A tyrosine sits on a short helical stretch of the target, a YozE SAM-like domain-containing protein from Microbacteriaceae, with a proline and an isoleucine just before it and acidic residues on either side. This patch was the site for a nanobody (VHH), which was varied by a script that built each mutant on the best design so far, called the baseline. Every structure and outcome here reflects a prediction model's reading of the interface, and none was measured at the bench.

Target sequence, possibly one domain of a longer protein: MTATATFPHWLSEQKGRDDEVGAFAADIAAAGDFPDSGGKPIFDGYFENASPEEKARYDRAWSEFTASAQPSPTSDRPEGFGG

Starting nanobody: QVQLQESGGGLVQAGGSLRLSCAASGSISSSSPGGWYRQAPGKEREFVATISSRGETDYADSVKGRFTISRDNAKNTVYLQMNSLKPEDTAVYYCAVYEPKKGGSYGFREYWGQGTQVTVSS

Computed backbone of the complex, before any changes:
């Protein structure tokens, strides 16, 4: 059940937070059309024409996602789940 | 109106190679992000490979090192080179193009091809 290594799934779990990432997650969930797969090449494209403010919100969320998805310092996860 | 036409599918023996092409027609931007997805009978559609407007790529783990996505913006075409094919690669392969919405908003218009069958015999 720790196969939450995709950005869309991770983001959907952030909706309850009381910070900027939580607000962003809620807005994307309400939009209802964020792609569920395809990786960063596709996710970047979703925001390609968005305002600089919205791009910054995405960049922040992406940075948190990549930090949270990286292997633990103890490296106890299989490599395929570290993405 | 935009149409996507896949080609290059077919029957191939395990270990063989195929090159899929996805040509877009209509007014779609030649640099729109694109990708390939596949669906085997009885399975969910899965992401295979994608390429960004800037040429950055991503791959499903199951195809890394064997498949290469690329594109030719002058021909408005996205390619998938599939090497070292395995029977588990058997599926209908769909190309997708994600046209970013205009006007300072986020979102896509998604366009999908009709699919091309790839069958890998053991």
């Amino acid at each position: 059940m720790t196969a939450t290594a995709t950005f869309p799934h991770w983001l959907s779990e952030q909706k309850g937070r009381d910070d900027e990432v939580g607000a962003f997650a809620a807005d994307i969930a309400a939009a209802g059309d964020f792609p569920d797969s395809g990786g960063k090449p596709i996710f970047d494209g979703y925001f390609e024409n968005a305002s600089p403010e919205e791009k910054a919100r995405y960049d922040r969320a992406w940075s948190e996602f990549t930090a949270s998805a990286q292997p633990s310092p103890t490296s106890d996860r299989p490599e395929g789940f570290g993405g | 109106q935009v149409q996507l036409q896949e080609s290059g599918g077919g029957l191939v023996q395990a270990g063989g190679s195929l090159r899929l092409s996805c040509a877009a027609s209509g007014s779609i931007s030649s640099s729109s992000p694109g990708g390939w997805y596949r669906q085997a009978p009885g399975k969910e559609r899965e992401f295979v490979a994608t390429i960004s407007s800037r040429g950055e790529t991503d791959y499903a783990d199951s195809v890394k090192g064997r498949f290469t996505i690329s594109r030719d913006n002058a021909k408005n075409t996205v390619y998938l080179q599939m090497n070292s094919l395995k029977p588990e690669d058997t599926a209908v392969y769909y190309c997708a193009v994600y046209e970013p919405k205009k006007g300072g908003s986020y979102g896509f218009r998604e366009y999908w091809g009709q699919g091309t069958q790839v069958t890998v015999s053991s």

Residues are numbered sequentially along each chain, without an antibody numbering scheme. At the start, the nanobody's CDR3 lay along the tyrosine, target Y46, and its neighbors from I42 to N49. CDR2 and the framework residue F47 covered the target's G38 and P41, where a loop leads into the helix.

G34Y, in CDR1, was predicted to boost binding and became the baseline. Position 34 only grazed target I42, as either glycine or tyrosine, so the ring added no real contact of its own. The gains came elsewhere in the nanobody: S31 settled against target E48, P33 against I42 and T50 against P41. Replacing a flexible glycine may have adjusted how the neighboring loops sat.

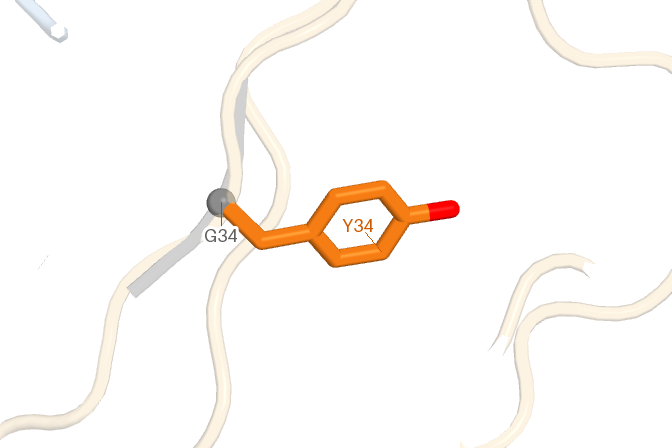
G34Y, with the old side chain in gray and the new one in orange; target residues, blue in these close-ups, are too distant to be drawn here. Throughout, dashed lines are the polar contacts of just the one model drawn; only those that persist from model to model count as bonds in the text.

With P100V, in CDR3, predicted affinity was far lower. Valine rested on target E48 just as proline had, and nanobody Y106 even picked up target A50, so the contacts did not explain the drop. Proline restricts the backbone in a way valine cannot, and that restraint may have helped shape CDR3.

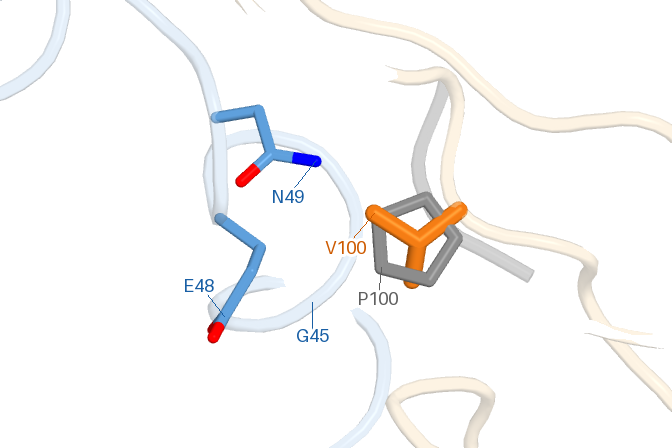
P100V beside target G45, E48 and N49.

The CDR2 mutant S52G scored about level with the baseline and was not kept. Serine had lain against target P41, whereas glycine hardly reached it, and nanobody T50 lost its hold on the same proline. The serine's contact appeared to be worth little.

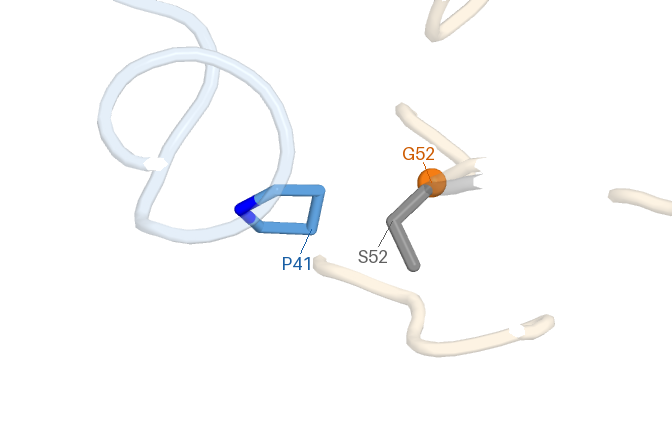
S52G next to target P41.

P100K was less likely to bind, by the model. The lysine kept the contact with target E48, formed a salt bridge to it and also lay against G45. Around it, nanobody Y37, F47 and Y98 gained contacts with the target's G38, G39 and P35 respectively, but T50 lost both its packing and its hydrogen bond to G38, and S31 left E48. As with valine, the loss of proline's rigidity was a plausible cause, and a well-matched charge did not make up the difference.

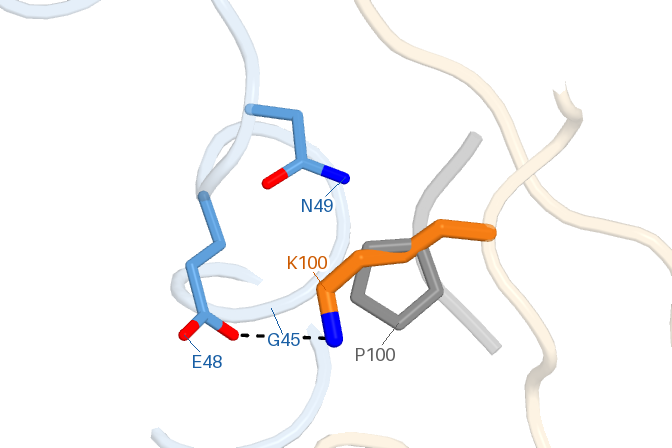
P100K with target G45, E48 and N49.

The modelled interaction got stronger with Y106R/F108L, and this CDR3 pair was carried into the baseline. Y106 had packed against target I28, Y46, F47 and E54. Arginine gave up I28, kept the two aromatic residues and formed a salt bridge with E54, as suits a long side chain that can lie along rings and end in a positive charge. At 108, leucine stayed on target G45 and Y46 but lacked phenylalanine's reach to P35 and I42. New hydrogen bonds also joined nanobody Y37 to target S37, and the backbone of nanobody S105 to that of target N49. The salt bridge was an attractive explanation, though the two changes could not be credited separately.

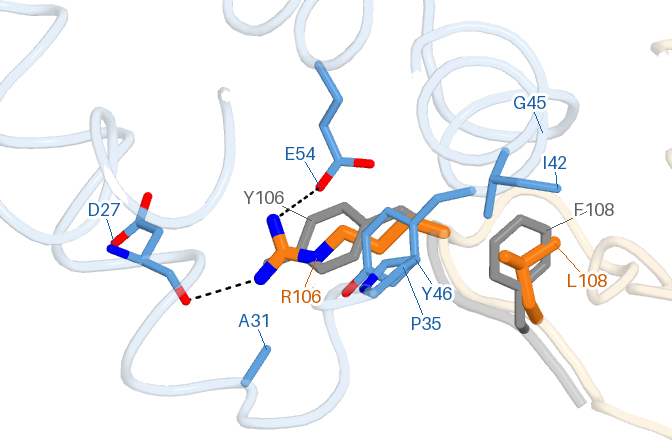
Y106R/F108L among target D27, A31, P35, I42, G45, Y46 and E54.

E56I/G104L left predicted affinity essentially unchanged, and the baseline stood. In CDR2, isoleucine removed a negative charge that had sat near target D44, but it only brushed P41. In CDR3, leucine at 104 stayed at the fringe, by target N49. Nanobody S105 moved its backbone hydrogen bond from N49 to A50, L108 reached I42, and R106 came near the target's like-charged R57. Relieving the apparent repulsion brought no net benefit in this pairing.

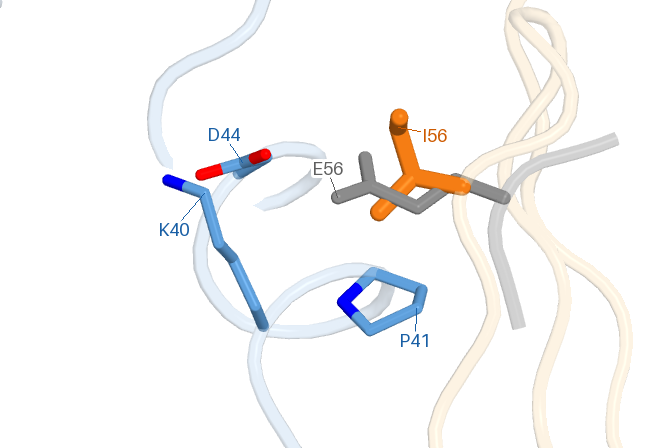
E56I near target K40, P41 and D44.

G107A/L108I scored far below the baseline. The model could not place this nanobody with confidence, so there were no new contacts to interpret. Before the changes, G107 had made a backbone-to-backbone hydrogen bond with target Y46, and L108 had covered G45 and Y46. A methyl group at 107 might have crowded that close approach, or the branch near isoleucine's backbone might have fitted poorly at 108.

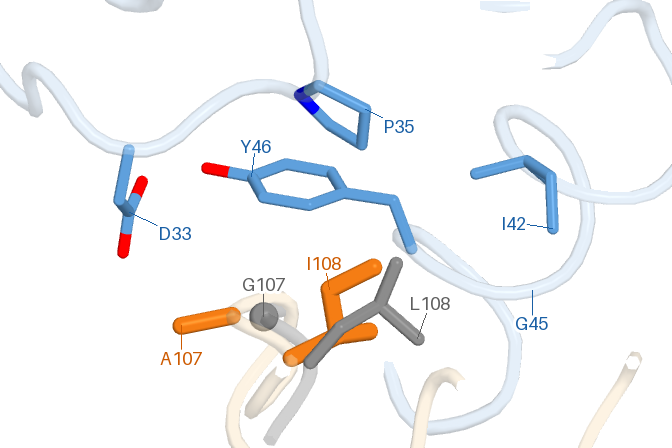
G107A/L108I with target D33, P35, I42, G45 and Y46.

Predicted affinity was higher for P33A/Y98F, which became the baseline. In CDR1, alanine drew back from target P41 and I42, where proline had packed. In CDR3, phenylalanine lay on I42 as tyrosine had. Dropping a hydroxyl beside a hydrophobic residue could have helped, as could freeing the CDR1 backbone, but the contacts showed no gain that would tell these apart.

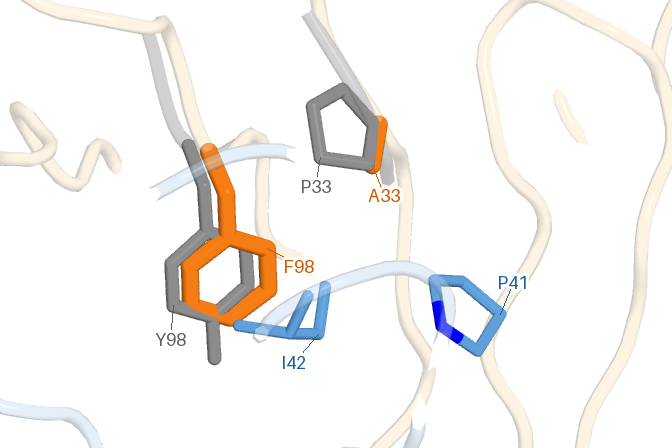
P33A/Y98F beside target P41 and I42.

Y34S/K102S made no appreciable difference to predicted binding and was set aside. Neither tyrosine nor serine at 34 had a lasting contact with the target, and position 102 in CDR3 only skimmed target N49 in either form. Hydrogen bonds from nanobody Y37 to target S37 and from nanobody D58 to the backbone of target K40 disappeared without evident cost. This suggested that the earlier gain at 34 had not depended on an aromatic ring.

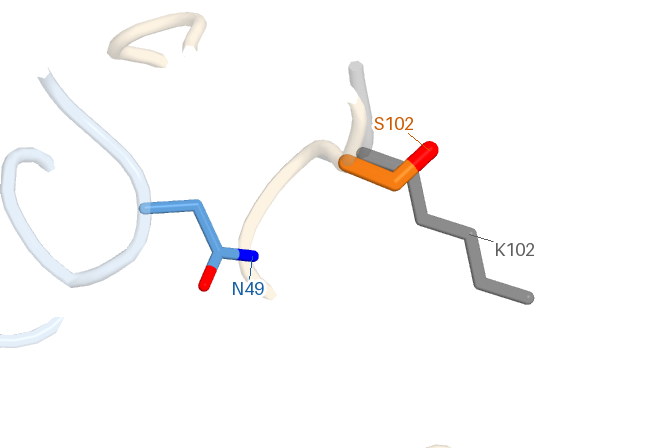
K102S near target N49.

T57P/G107N was predicted to diminish binding sharply. Position 57 in CDR2 remained marginal to target P41. Asparagine at 107 formed a hydrogen bond with target D33, but glycine's backbone bond to Y46 was gone. That exchange was the likelier source of harm, although a proline could also have strained CDR2.

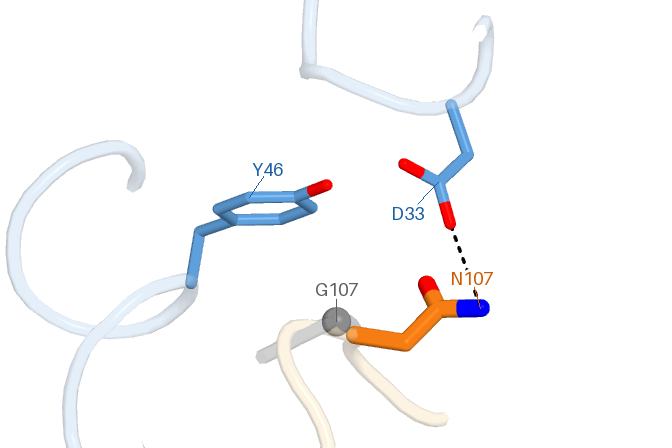
G107N with target D33 and Y46.

For G104A, the modelled interaction was about as strong as before, so glycine stayed. Both residues made only glancing contact with target N49, and nanobody S105 gained a backbone hydrogen bond to target A50. Unlike G107, this glycine seemed to have room to spare.

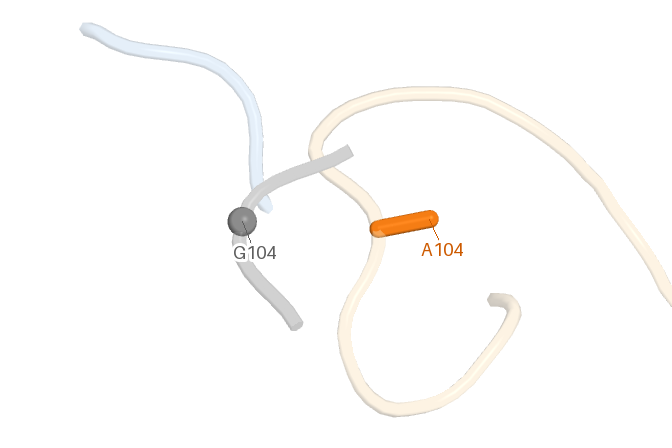
G104A, with the old nanobody laid onto the new pose and no target residue near enough to be drawn.

G104D/S105V was about as likely to bind as the baseline, by the model, and was not adopted. Aspartate at 104 remained peripheral to target N49. Valine at 105 preserved serine's hydrogen bond to N49, which made sense for a bond between backbones that needs no particular side chain. Nanobody D58 again lost its bond to target K40.

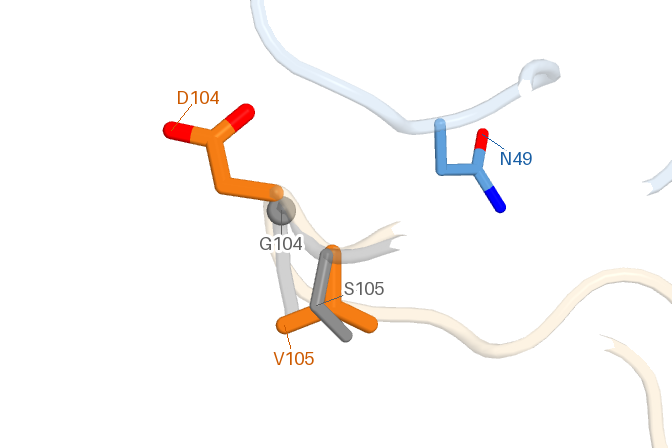
G104D/S105V beside target N49.

F98I/G104S also scored on a par with the baseline, which was retained. Isoleucine took over phenylalanine's packing on target I42, suggesting that a nonpolar side chain served there whether or not it was aromatic. Serine at 104 scarcely met target N49. Nanobody S105 gained the backbone bond to A50 and L108 reached P35, while Y37 lost its bond to target S37.

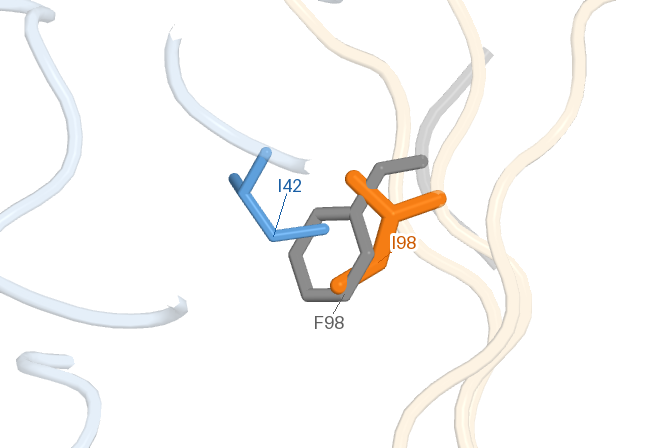
F98I against target I42.

The modelled interaction became much weaker with D58Y/G107L. In CDR2, tyrosine kept aspartate's packing on target G39 and P41 and added G38, but lost the hydrogen bond to the K40 backbone. Leucine at 107 lay against target D33, and the backbone bond to Y46 was lost. Since the K40 bond had vanished harmlessly in other mutants, suspicion fell mainly on 107, though the bulk of tyrosine could have contributed.

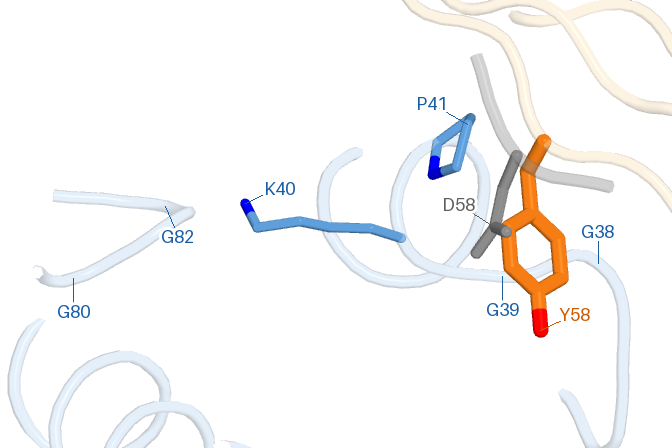
D58Y by target G38, G39, K40 and P41.

D58Q/G107D was far less likely to bind, by the model, which found no reliable placement for it. The baseline's contacts from D58 to target G39, K40 and P41, and from G107 to Y46, therefore had nothing to be compared with. An aspartate near target D33 could have been repelled, but the poor showing of neutral residues at 107 pointed more toward a need for glycine's small size or backbone freedom. Each of those mutants carried a second change, so this remained an inference.

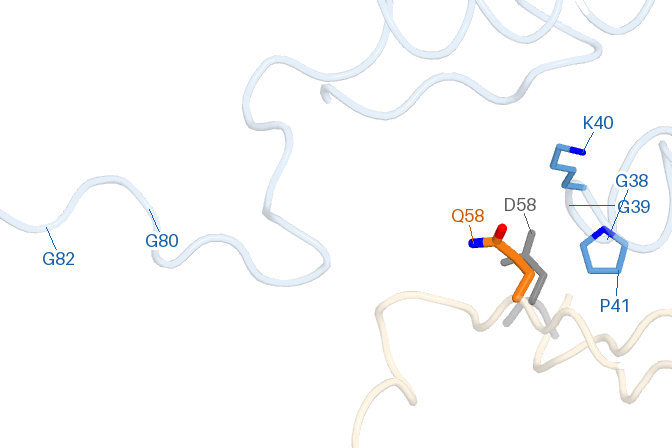
D58Q near target G38, G39, K40 and P41.

Predicted affinity fell steeply with T50S/S52M, both in CDR2. Serine at 50 kept the hydrogen bond to the backbone of target G38 and the contacts with P41 and I42, but no longer packed on G38. Methionine at 52 stayed on P41 and extended to D44. Nanobody F47 gained target G39, and L108 gained P35. Losing threonine's methyl may have loosened a close fit, or the long methionine may have sat badly against an acidic residue.

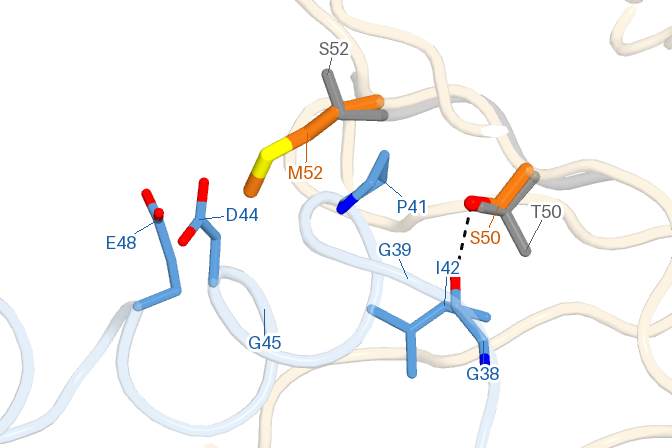
T50S/S52M with target G38, G39, P41, I42 and D44.

F98Y/R106Y, which restored two starting residues, scored below the baseline. Position 98 packed on target I42 either way. Tyrosine at 106 regained target I28 and lay against Y46, F47 and E54, but lost the salt bridges that arginine was by then making with both D27 and E54. Nanobody K101 gained a salt bridge to target D33 and L108 reached P35, while D58 lost its bond to K40. The result fitted a preference for arginine at 106, a nonpolar residue at 98, or both.

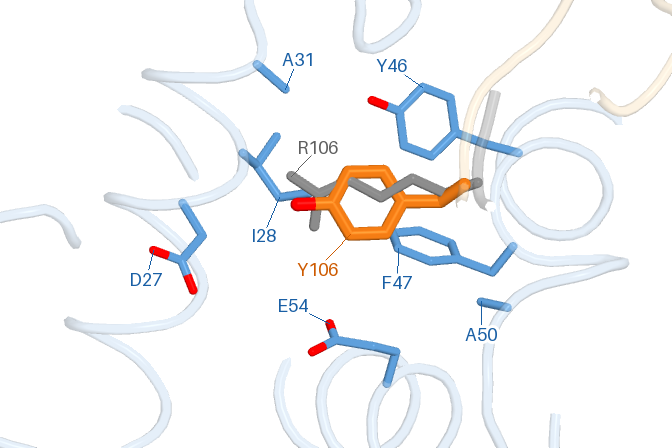
R106Y among target D27, I28, Y46, F47 and E54.

The best design overall was P33A/G34Y/Y98F/Y106R/F108L. It had a confidently modelled interface and was far more likely to bind than the starting nanobody, by the model.

Final nanobody: QVQLQESGGGLVQAGGSLRLSCAASGSISSSSAYGWYRQAPGKEREFVATISSRGETDYADSVKGRFTISRDNAKNTVYLQMNSLKPEDTAVYYCAVFEPKKGGSRGLREYWGQGTQVTVSS

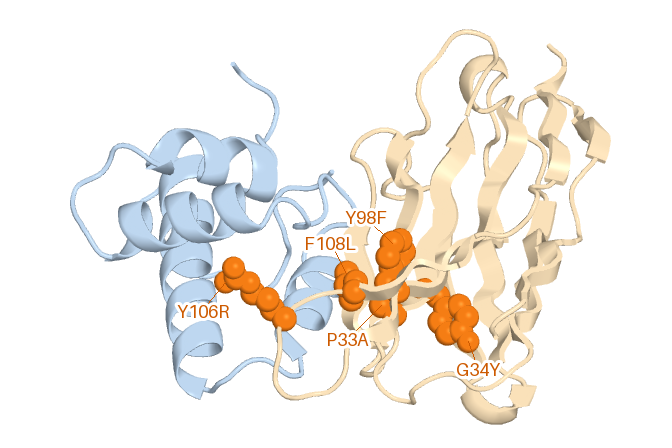
The final complex, with the target in pale blue, the nanobody in pale orange and the side chains that differ from the start as orange spheres.

The predictions favored a binder whose CDR3 ran close along target G45 to N49. That meant glycine at nanobody position 107, bonded backbone to backbone with target Y46, and proline at 100, over G45 and E48. Arginine at 106 lay on the target's Y46 and F47 and paired with its D27 and E54. Leucine at 108 covered G45 and Y46, and a nonpolar residue at 98, phenylalanine or isoleucine, covered I42. In CDR2, the favored arrangement was threonine at 50, bonded to target G38 and packed on P41 and I42, with a small residue at 52.

Nanobody positions 56, 102, 104 and 105 tolerated the changes tried, as did 34 when tyrosine gave way to serine. The predictions argued against replacing G107 or P100, and against shrinking T50 while enlarging S52. New side-chain contacts did not rescue designs that gave up the loop's proline or its backbone bond to target Y46.